Target: TIGR04197 family type VII secretion effector, from Actinomycetes

Target sequence: MAGSDLQKLSQTVIGISQATKKTSANLEAFDSQFTKHVTSVKQAIEGSTQRKDQEVIDALEAARKAVKNATSALENASKVSSNYAKSLA

Starting minibinder: MSKEEEEQELIELVLEEVKLIKKEQKNYKKELRKKIKILRKHKKEVKGNSEKSKEKKEFIDKLIELAEEVYDNLDEEELDEVIEYLEELLKNN

Predicted starting complex, target first:
């Protein structure tokens, strides 16, 4: 009961770590593209006093914050799960 | 291309990027939920009250707690609110 159970548990932890790392990498790539596009919008509307332009900036900054929160959570989870997987090896 | 058309195109690109992020996050949460179910099954299969059994159950509980914390920190509501806001901006133009 001991060896097979430990192997199954180890595979589950490895699976979590691998899925977390993959998702983190994908979200980081999106964040990079997203930051570039937000910068482009800010440059395109530089100096505008129109209310619609400010609403666009506010929406983009809220989206950037949401993406950053998600990537930060995954990055932390990747570190913790990776350390846990190493402790089982 | 006018500044207004350029802004619209950029907003549409950002909206699509947020939708892709939401989809990626949702797929990950589904995979994580499957792993949590497997961990709960492993815990249920641990029999007895020996020191080794208690240590194994505690270790599985820590893994479940970690996975649930990650699940909760991936906030779908925040992304949904942003998508709705951007869609409203595009619709009203």
């Amino acid at each position: 009961m001991a060896g097979s159970d430990l192997q199954k548990l180890s595979q589950t932890v490895i699976g979590i770590s691998q899925a977390t790392k993959k998702t983190s990498a994908n979200l980081e790539a999106f964040d990079s593209q997203f930051t570039k596009h937000v910068t482009s919008v800010k440059q395109a509307i530089e100096g505008s006093t129109q209310r619609k332009d400010q609403e666009v900036i506010d929406a983009l900054e809220a989206a950037r914050k949401a993406v950053k929160n998600a990537t930060s959570a995954l990055e932390n989870a990747s570190k913790v799960s990776s350390n846990y997987a190493k402790s089982l090896a | 291309m006018s500044k207004e058309e350029e802004e619209q195109e950029l907003i549409e690109l950002v909206l699509e990027e947020v939708k892709l992020i939401k989809k990626e996050q949702k797929n990950y949460k589904k995979e994580l939920r499957k792993k949590i179910k497997i961990l709960r099954k492993h815990k249920k299969e641990v029999k007895g009250n020996s020191e080794k059994s208690k240590e194994k159950k505690e270790f599985i509980d820590k893994l479940i707690e970690l996975a649930e914390e990650v699940y909760d920190n991936l906030d779908e509501e925040e992304l949904d609110e942003v998508i709705e806001y951007l869609e409203e901006l595009l619709k009203n133009n």

All structures and binding changes described here are computational predictions, not experimental observations.

## Design 1: L89F

The predicted binding outcome for L89F, compared with the starting design, is a large gain. On the binder's third helix, L89 packs against target V56, and F89 keeps that contact while also reaching target K52. The broader ring probably covers more of this patch, where the aliphatic stretch of a lysine can serve as a hydrophobic surface. Elsewhere, binder Q25, N73 and Y85 pick up packing on target L27, A73 and V56, respectively. This design becomes the current lead.

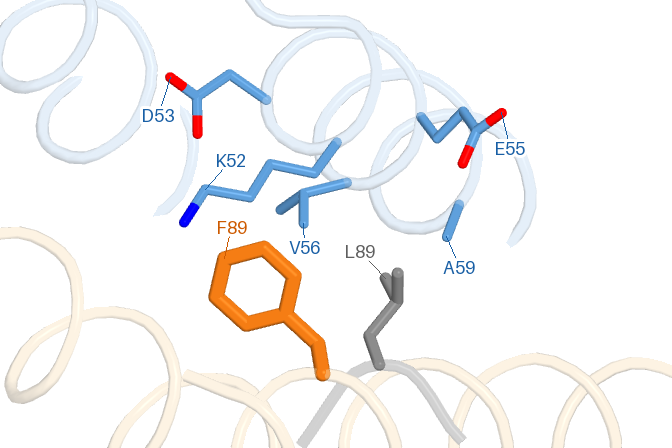
L89F near target K52 and V56, with the old side chain in gray, the new one in orange and target residues in blue. Throughout, dashed lines are the polar contacts of just the one model drawn; the text counts only contacts that most of the models share.

## Design 2: L32M

With L32M in place, modelled binding is stronger than for the current lead. L32, on the binder's first helix, only grazes target I16, whereas M32 packs against it. Methionine's longer, flexible side chain seems to close the gap to this nonpolar neighbor. Binder L66 also gains contact with target S81. The lead now carries L89F and L32M.

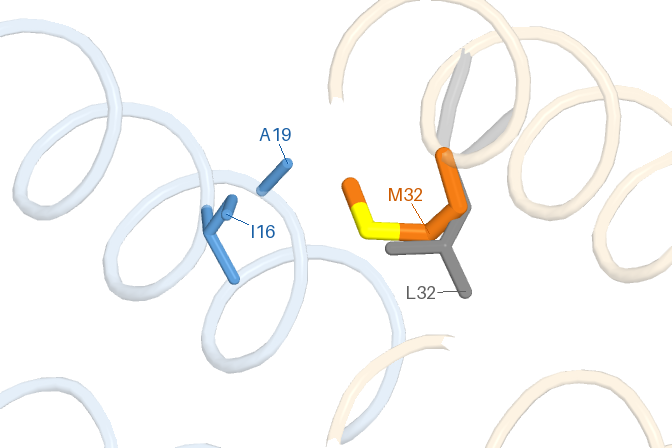
L32M with target I16 and A19.

## Design 3: V82T

Calculations indicate that V82T is neutral toward complex formation. On the binder's third helix, V82 rests on target A59 and A63. Threonine, similar in shape, keeps both contacts and adds a hydrogen bond to the A59 backbone. That bond may only repay the cost of taking a hydroxyl out of water. The lead keeps V82.

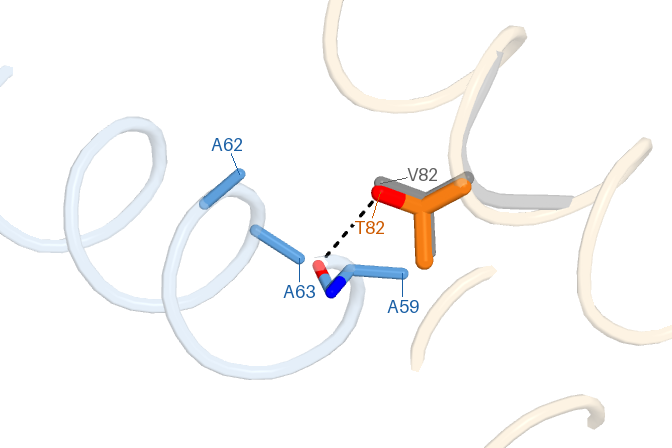
V82T with target A59, A62 and A63.

## Design 4: E17D and K56R

Against the current lead, E17D with K56R is predicted to make a better binder. On the first helix, E17 packs on target F34 and H37 and hydrogen-bonds to H37. The shorter D17 still touches F34 and bonds to both Q33 and H37, suggesting a better-placed carboxylate. Binder residue 56, on the second helix, only skims target L6 and L9 as either lysine or arginine.

Binder I11, V14 and I21 also gain packing on target V41, V38 and L27, respectively. The contacts point toward D17, but neither change is made alone, so the credit is shared. Both join the lead.

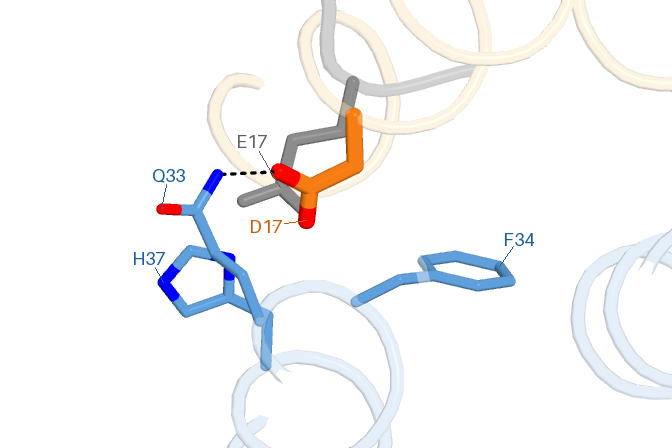
E17D with target Q33, F34 and H37.

## Design 5: V82T

V82T, now made on the updated lead, is predicted to preserve affinity. This time T82 touches only target A63, losing valine's packing on A59 and forming no backbone hydrogen bond. The bond seen earlier therefore looks unreliable, and valine stays.

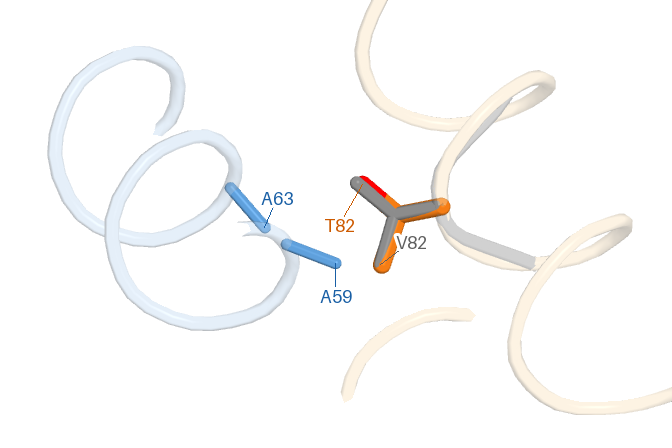
V82T with target A59 and A63.

## Design 6: V14W

The computed binding outcome for V14W is a heavy loss relative to the current lead. Binder V14, on the first helix, nestles among target F34, H37, V38 and L60. Tryptophan reaches V41 and hydrogen-bonds to H37, but gives up F34. Binder I11, L13 and D17 lose their packing on target V41, H37 and F34, respectively, although new contacts form farther away. The indole is probably too bulky for this spot and displaces its neighbors. The change is dropped.

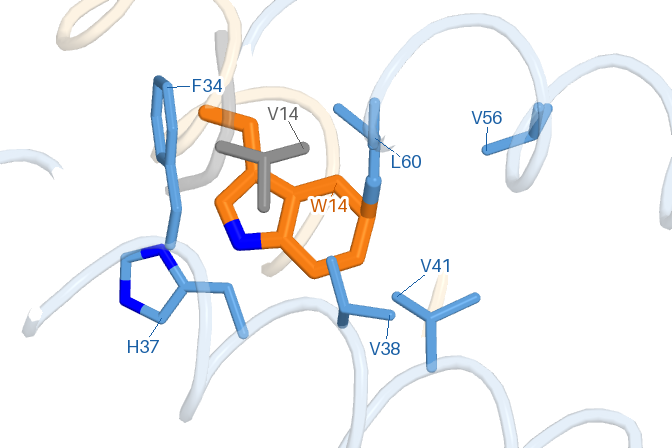
V14W with target F34, H37, V38, V41 and L60.

## Design 7: I11L and L20V

With I11L and L20V on the binder's first helix, predicted binding is about the same as for the current lead. L11 keeps target V41 and adds V56, while the smaller V20 still packs on target F30. Binder V14 loses target V38, and binder Y85 loses its hydrogen bond to target E55. These conservative swaps appear to rearrange the packing without improving it, and neither is kept.

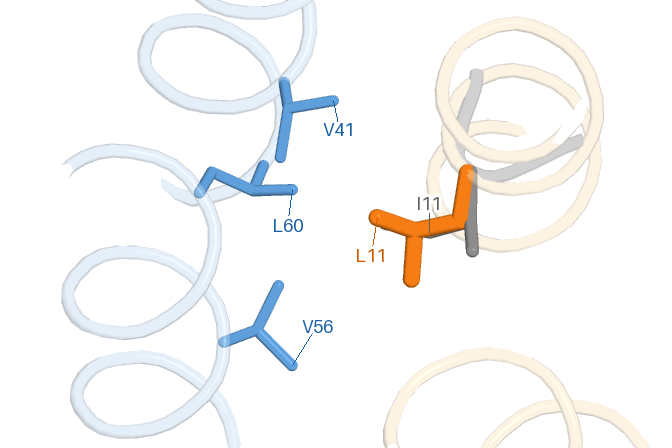
I11L with target V41, V56 and L60.

## Design 8: E7L

In the model, E7L neither favors nor disfavors complex formation. Near the start of the binder's first helix, E7 packs on target I45 and lies close to the negative charge of target D53. Leucine keeps the packing and removes the like-charge pairing, so that repulsion probably costs little. The lead retains E7.

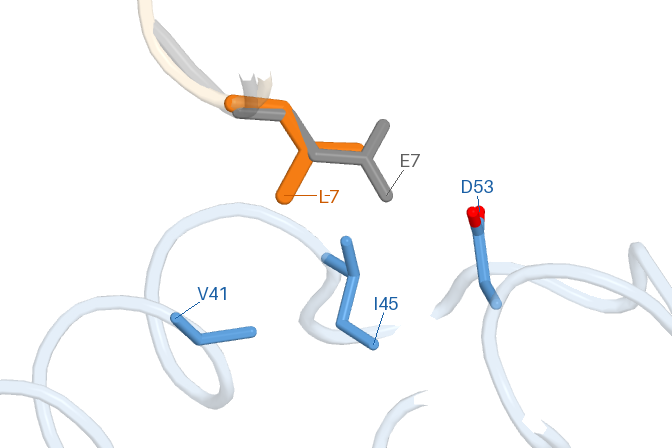
E7L with target V41, I45 and D53.

## Design 9: L10F and H42L

The pair L10F and H42L is predicted to leave the binder about as good as the current lead. The two positions lie toward opposite ends of the first helix. F10 covers target S40 and V41 just as leucine does, while L42 keeps histidine's contacts with target K8 and L9 and adds D5. Binder D17 gains packing on target Q33, and binder Y85 loses its bond to target E55. The added hydrophobicity finds no new nonpolar partner, which may explain the result. Neither change carries forward.

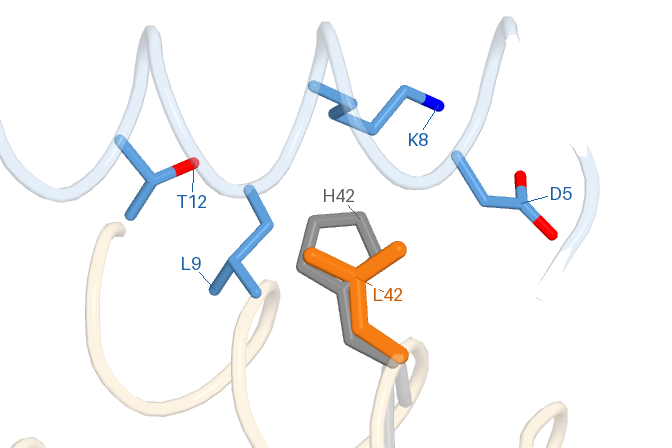
H42L with target D5, K8, L9 and T12.

## Design 10: Y28F

Y28F is expected to maintain the current lead's affinity. On the binder's first helix, Y28 lies against target A19, T20, T23 and L74 and hydrogen-bonds to T20. Phenylalanine keeps all of this packing without the bond, and binder I21 loses target L27. The hydroxyl thus seems dispensable as long as the ring remains. Y28 stays in the lead.

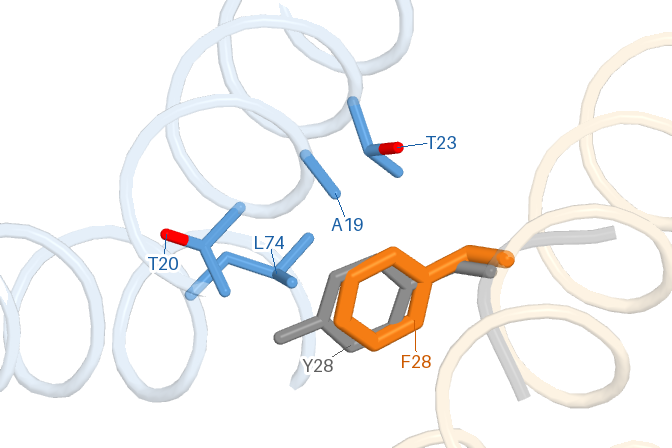
Y28F with target A19, T20, T23 and L74.

## Design 11: L10F and I38E

For L10F with I38E, the predicted binding outcome is a wash. F10 again matches leucine's contacts. Farther along the binder's first helix, I38 hardly reaches target T12, whereas E38 packs against it and forms a hydrogen bond, as binder H42 now does too. On the third helix, however, binder L79, V82 and Y85 lose packing on target A63, packing on A59 and the bond to E55, respectively. Gains and losses may cancel, and the lead is unchanged.

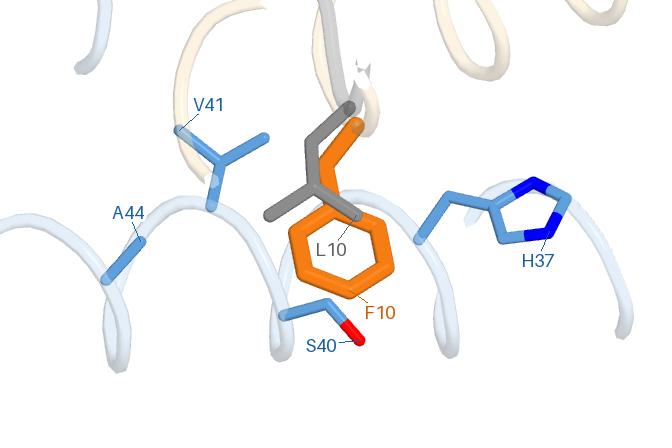
L10F with target H37, S40, V41 and A44.

## Design 12: D17A

With D17A in place, computed binding is weaker than for the current lead. Alanine still touches target F34 but cannot make aspartate's hydrogen bonds to Q33 and H37. Binder I11 also loses target V41, and binder K62 loses target Y84. This single change supports the inference that the polar contacts at position 17 help hold the interface together. D17 is retained.

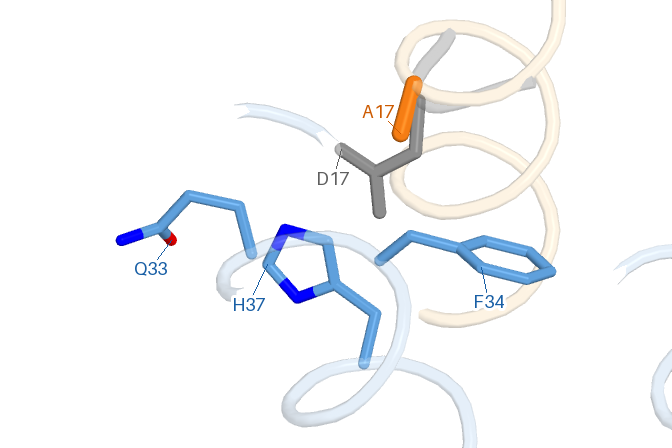
D17A with target Q33, F34 and H37.

## Design 13: D17N and L39Y

Calculations indicate that D17N with L39Y strongly disfavors complex formation. Although asparagine resembles aspartate in size, N17 bonds to neither target Q33 nor H37 and keeps only the F34 packing. Later in the first helix, Y39 adds target L9 to leucine's contact with T12, and binder V46 reaches target D5.

The packing that binder I11, V14 and I21 gained in design 4 disappears. Losing the carboxylate plausibly hurts, as with D17A, but the bulky tyrosine could share the blame. Both changes are discarded.

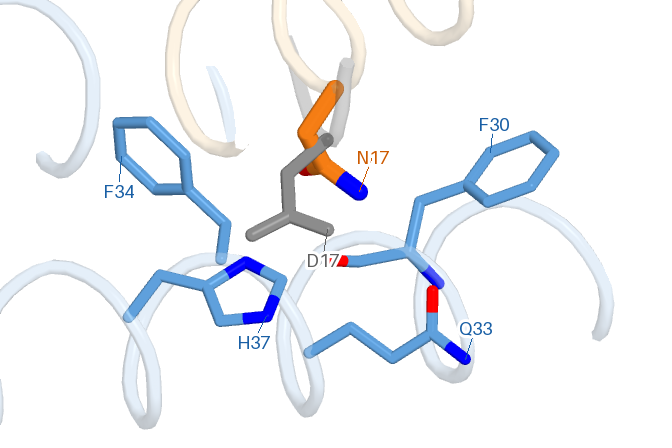
D17N with target F30, Q33, F34 and H37.

## Design 14: V14A

Against the current lead, V14A is predicted to leave binding essentially unchanged. Alanine keeps target F34 and L60 but no longer reaches H37 or V38. Binder L10 and L86 lose target V41 and L60, respectively, while binder D17 gains packing on target Q33. Taken with V14W, this suggests that the site tolerates spare room much better than crowding. The lead keeps valine.

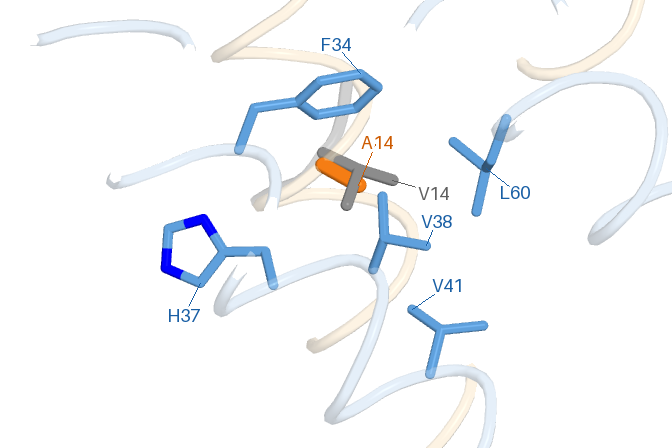
V14A with target F34, H37, V38, V41 and L60.

## Design 15: L74M

L74M is predicted to preserve the current lead's affinity. Binder L74, in the loop between the second and third helices, packs on target A70 and the target's own L74. Methionine keeps only the latter, while binder I38 and V70 pick up target T12 and A73, respectively. Either hydrophobic side chain seems adequate here, and the change is not adopted.

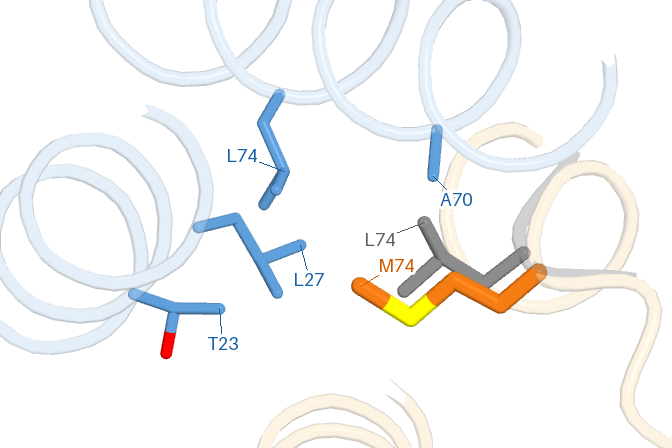
Binder L74M with target T23, L27, A70 and L74.

## Design 16: E45K and N92D

With E45K and N92D together, the modelled binding outcome is a draw with the current lead. Late in the binder's first helix, K45 turns a like-charge pairing with target D5 into a salt bridge. Binder residue 92, on the third helix, has no consistent target contact before or after, and binder I38 gains target T12. The salt bridge may be too exposed to water to add much. Neither change is kept.

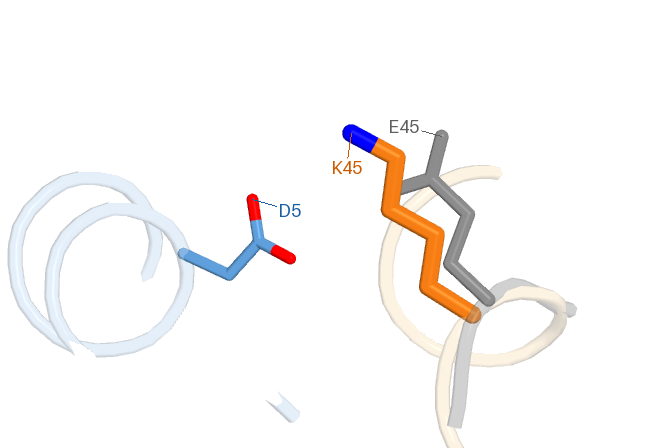
E45K with target D5.

## Final design

The best overall is design 4, which carries E17D, L32M, K56R and L89F and is predicted to bind much more strongly than the starting design, with a confidently modelled interface.

Final sequence: MSKEEEEQELIELVLEDVKLIKKEQKNYKKEMRKKIKILRKHKKEVKGNSEKSKERKEFIDKLIELAEEVYDNLDEEELDEVIEYLEEFLKNN

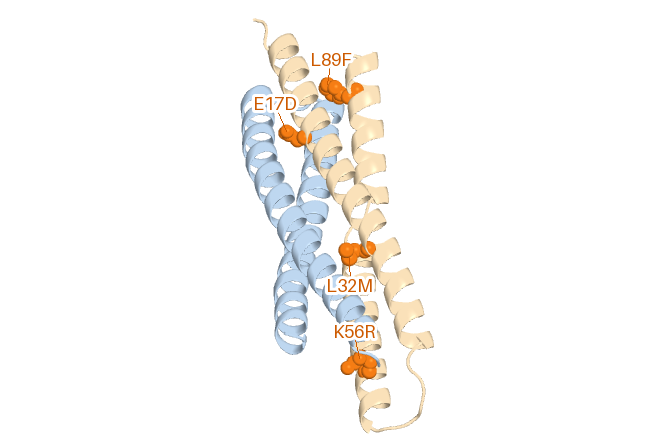
The final complex, with the target in pale blue, the binder in pale orange and side chains that differ from the start as orange spheres.

## What the target wants

The predictions favor a long, mostly hydrophobic face laid along the target's helices. On the binder's first helix, V14, I21 and Y28 pack around target F34, F30 and T23, respectively. F59, L63 and L66 on the second helix cover target L9, V13, V80 and Y84, and V82, Y85 and F89 on the third cover the stretch from target K52 to A63. Several of these positions are never varied, so their role is inferred from contacts alone.

The clearest predicted preferences are for an aromatic ring at binder position 89, against target K52 and V56, and methionine at 32, long enough to reach target I16. Position 17 appears best served by aspartate, bonding to target Q33 and H37. Position 14 suits a small nonpolar side chain, and 28 accepts tyrosine or phenylalanine.

The predictions argue against bulk at position 14 and against removing the carboxylate at 17. Relieving like-charge pairings near target D5 and D53, or adding hydrogen bonds to T12 or the A59 backbone, brings no computed gain in these designs.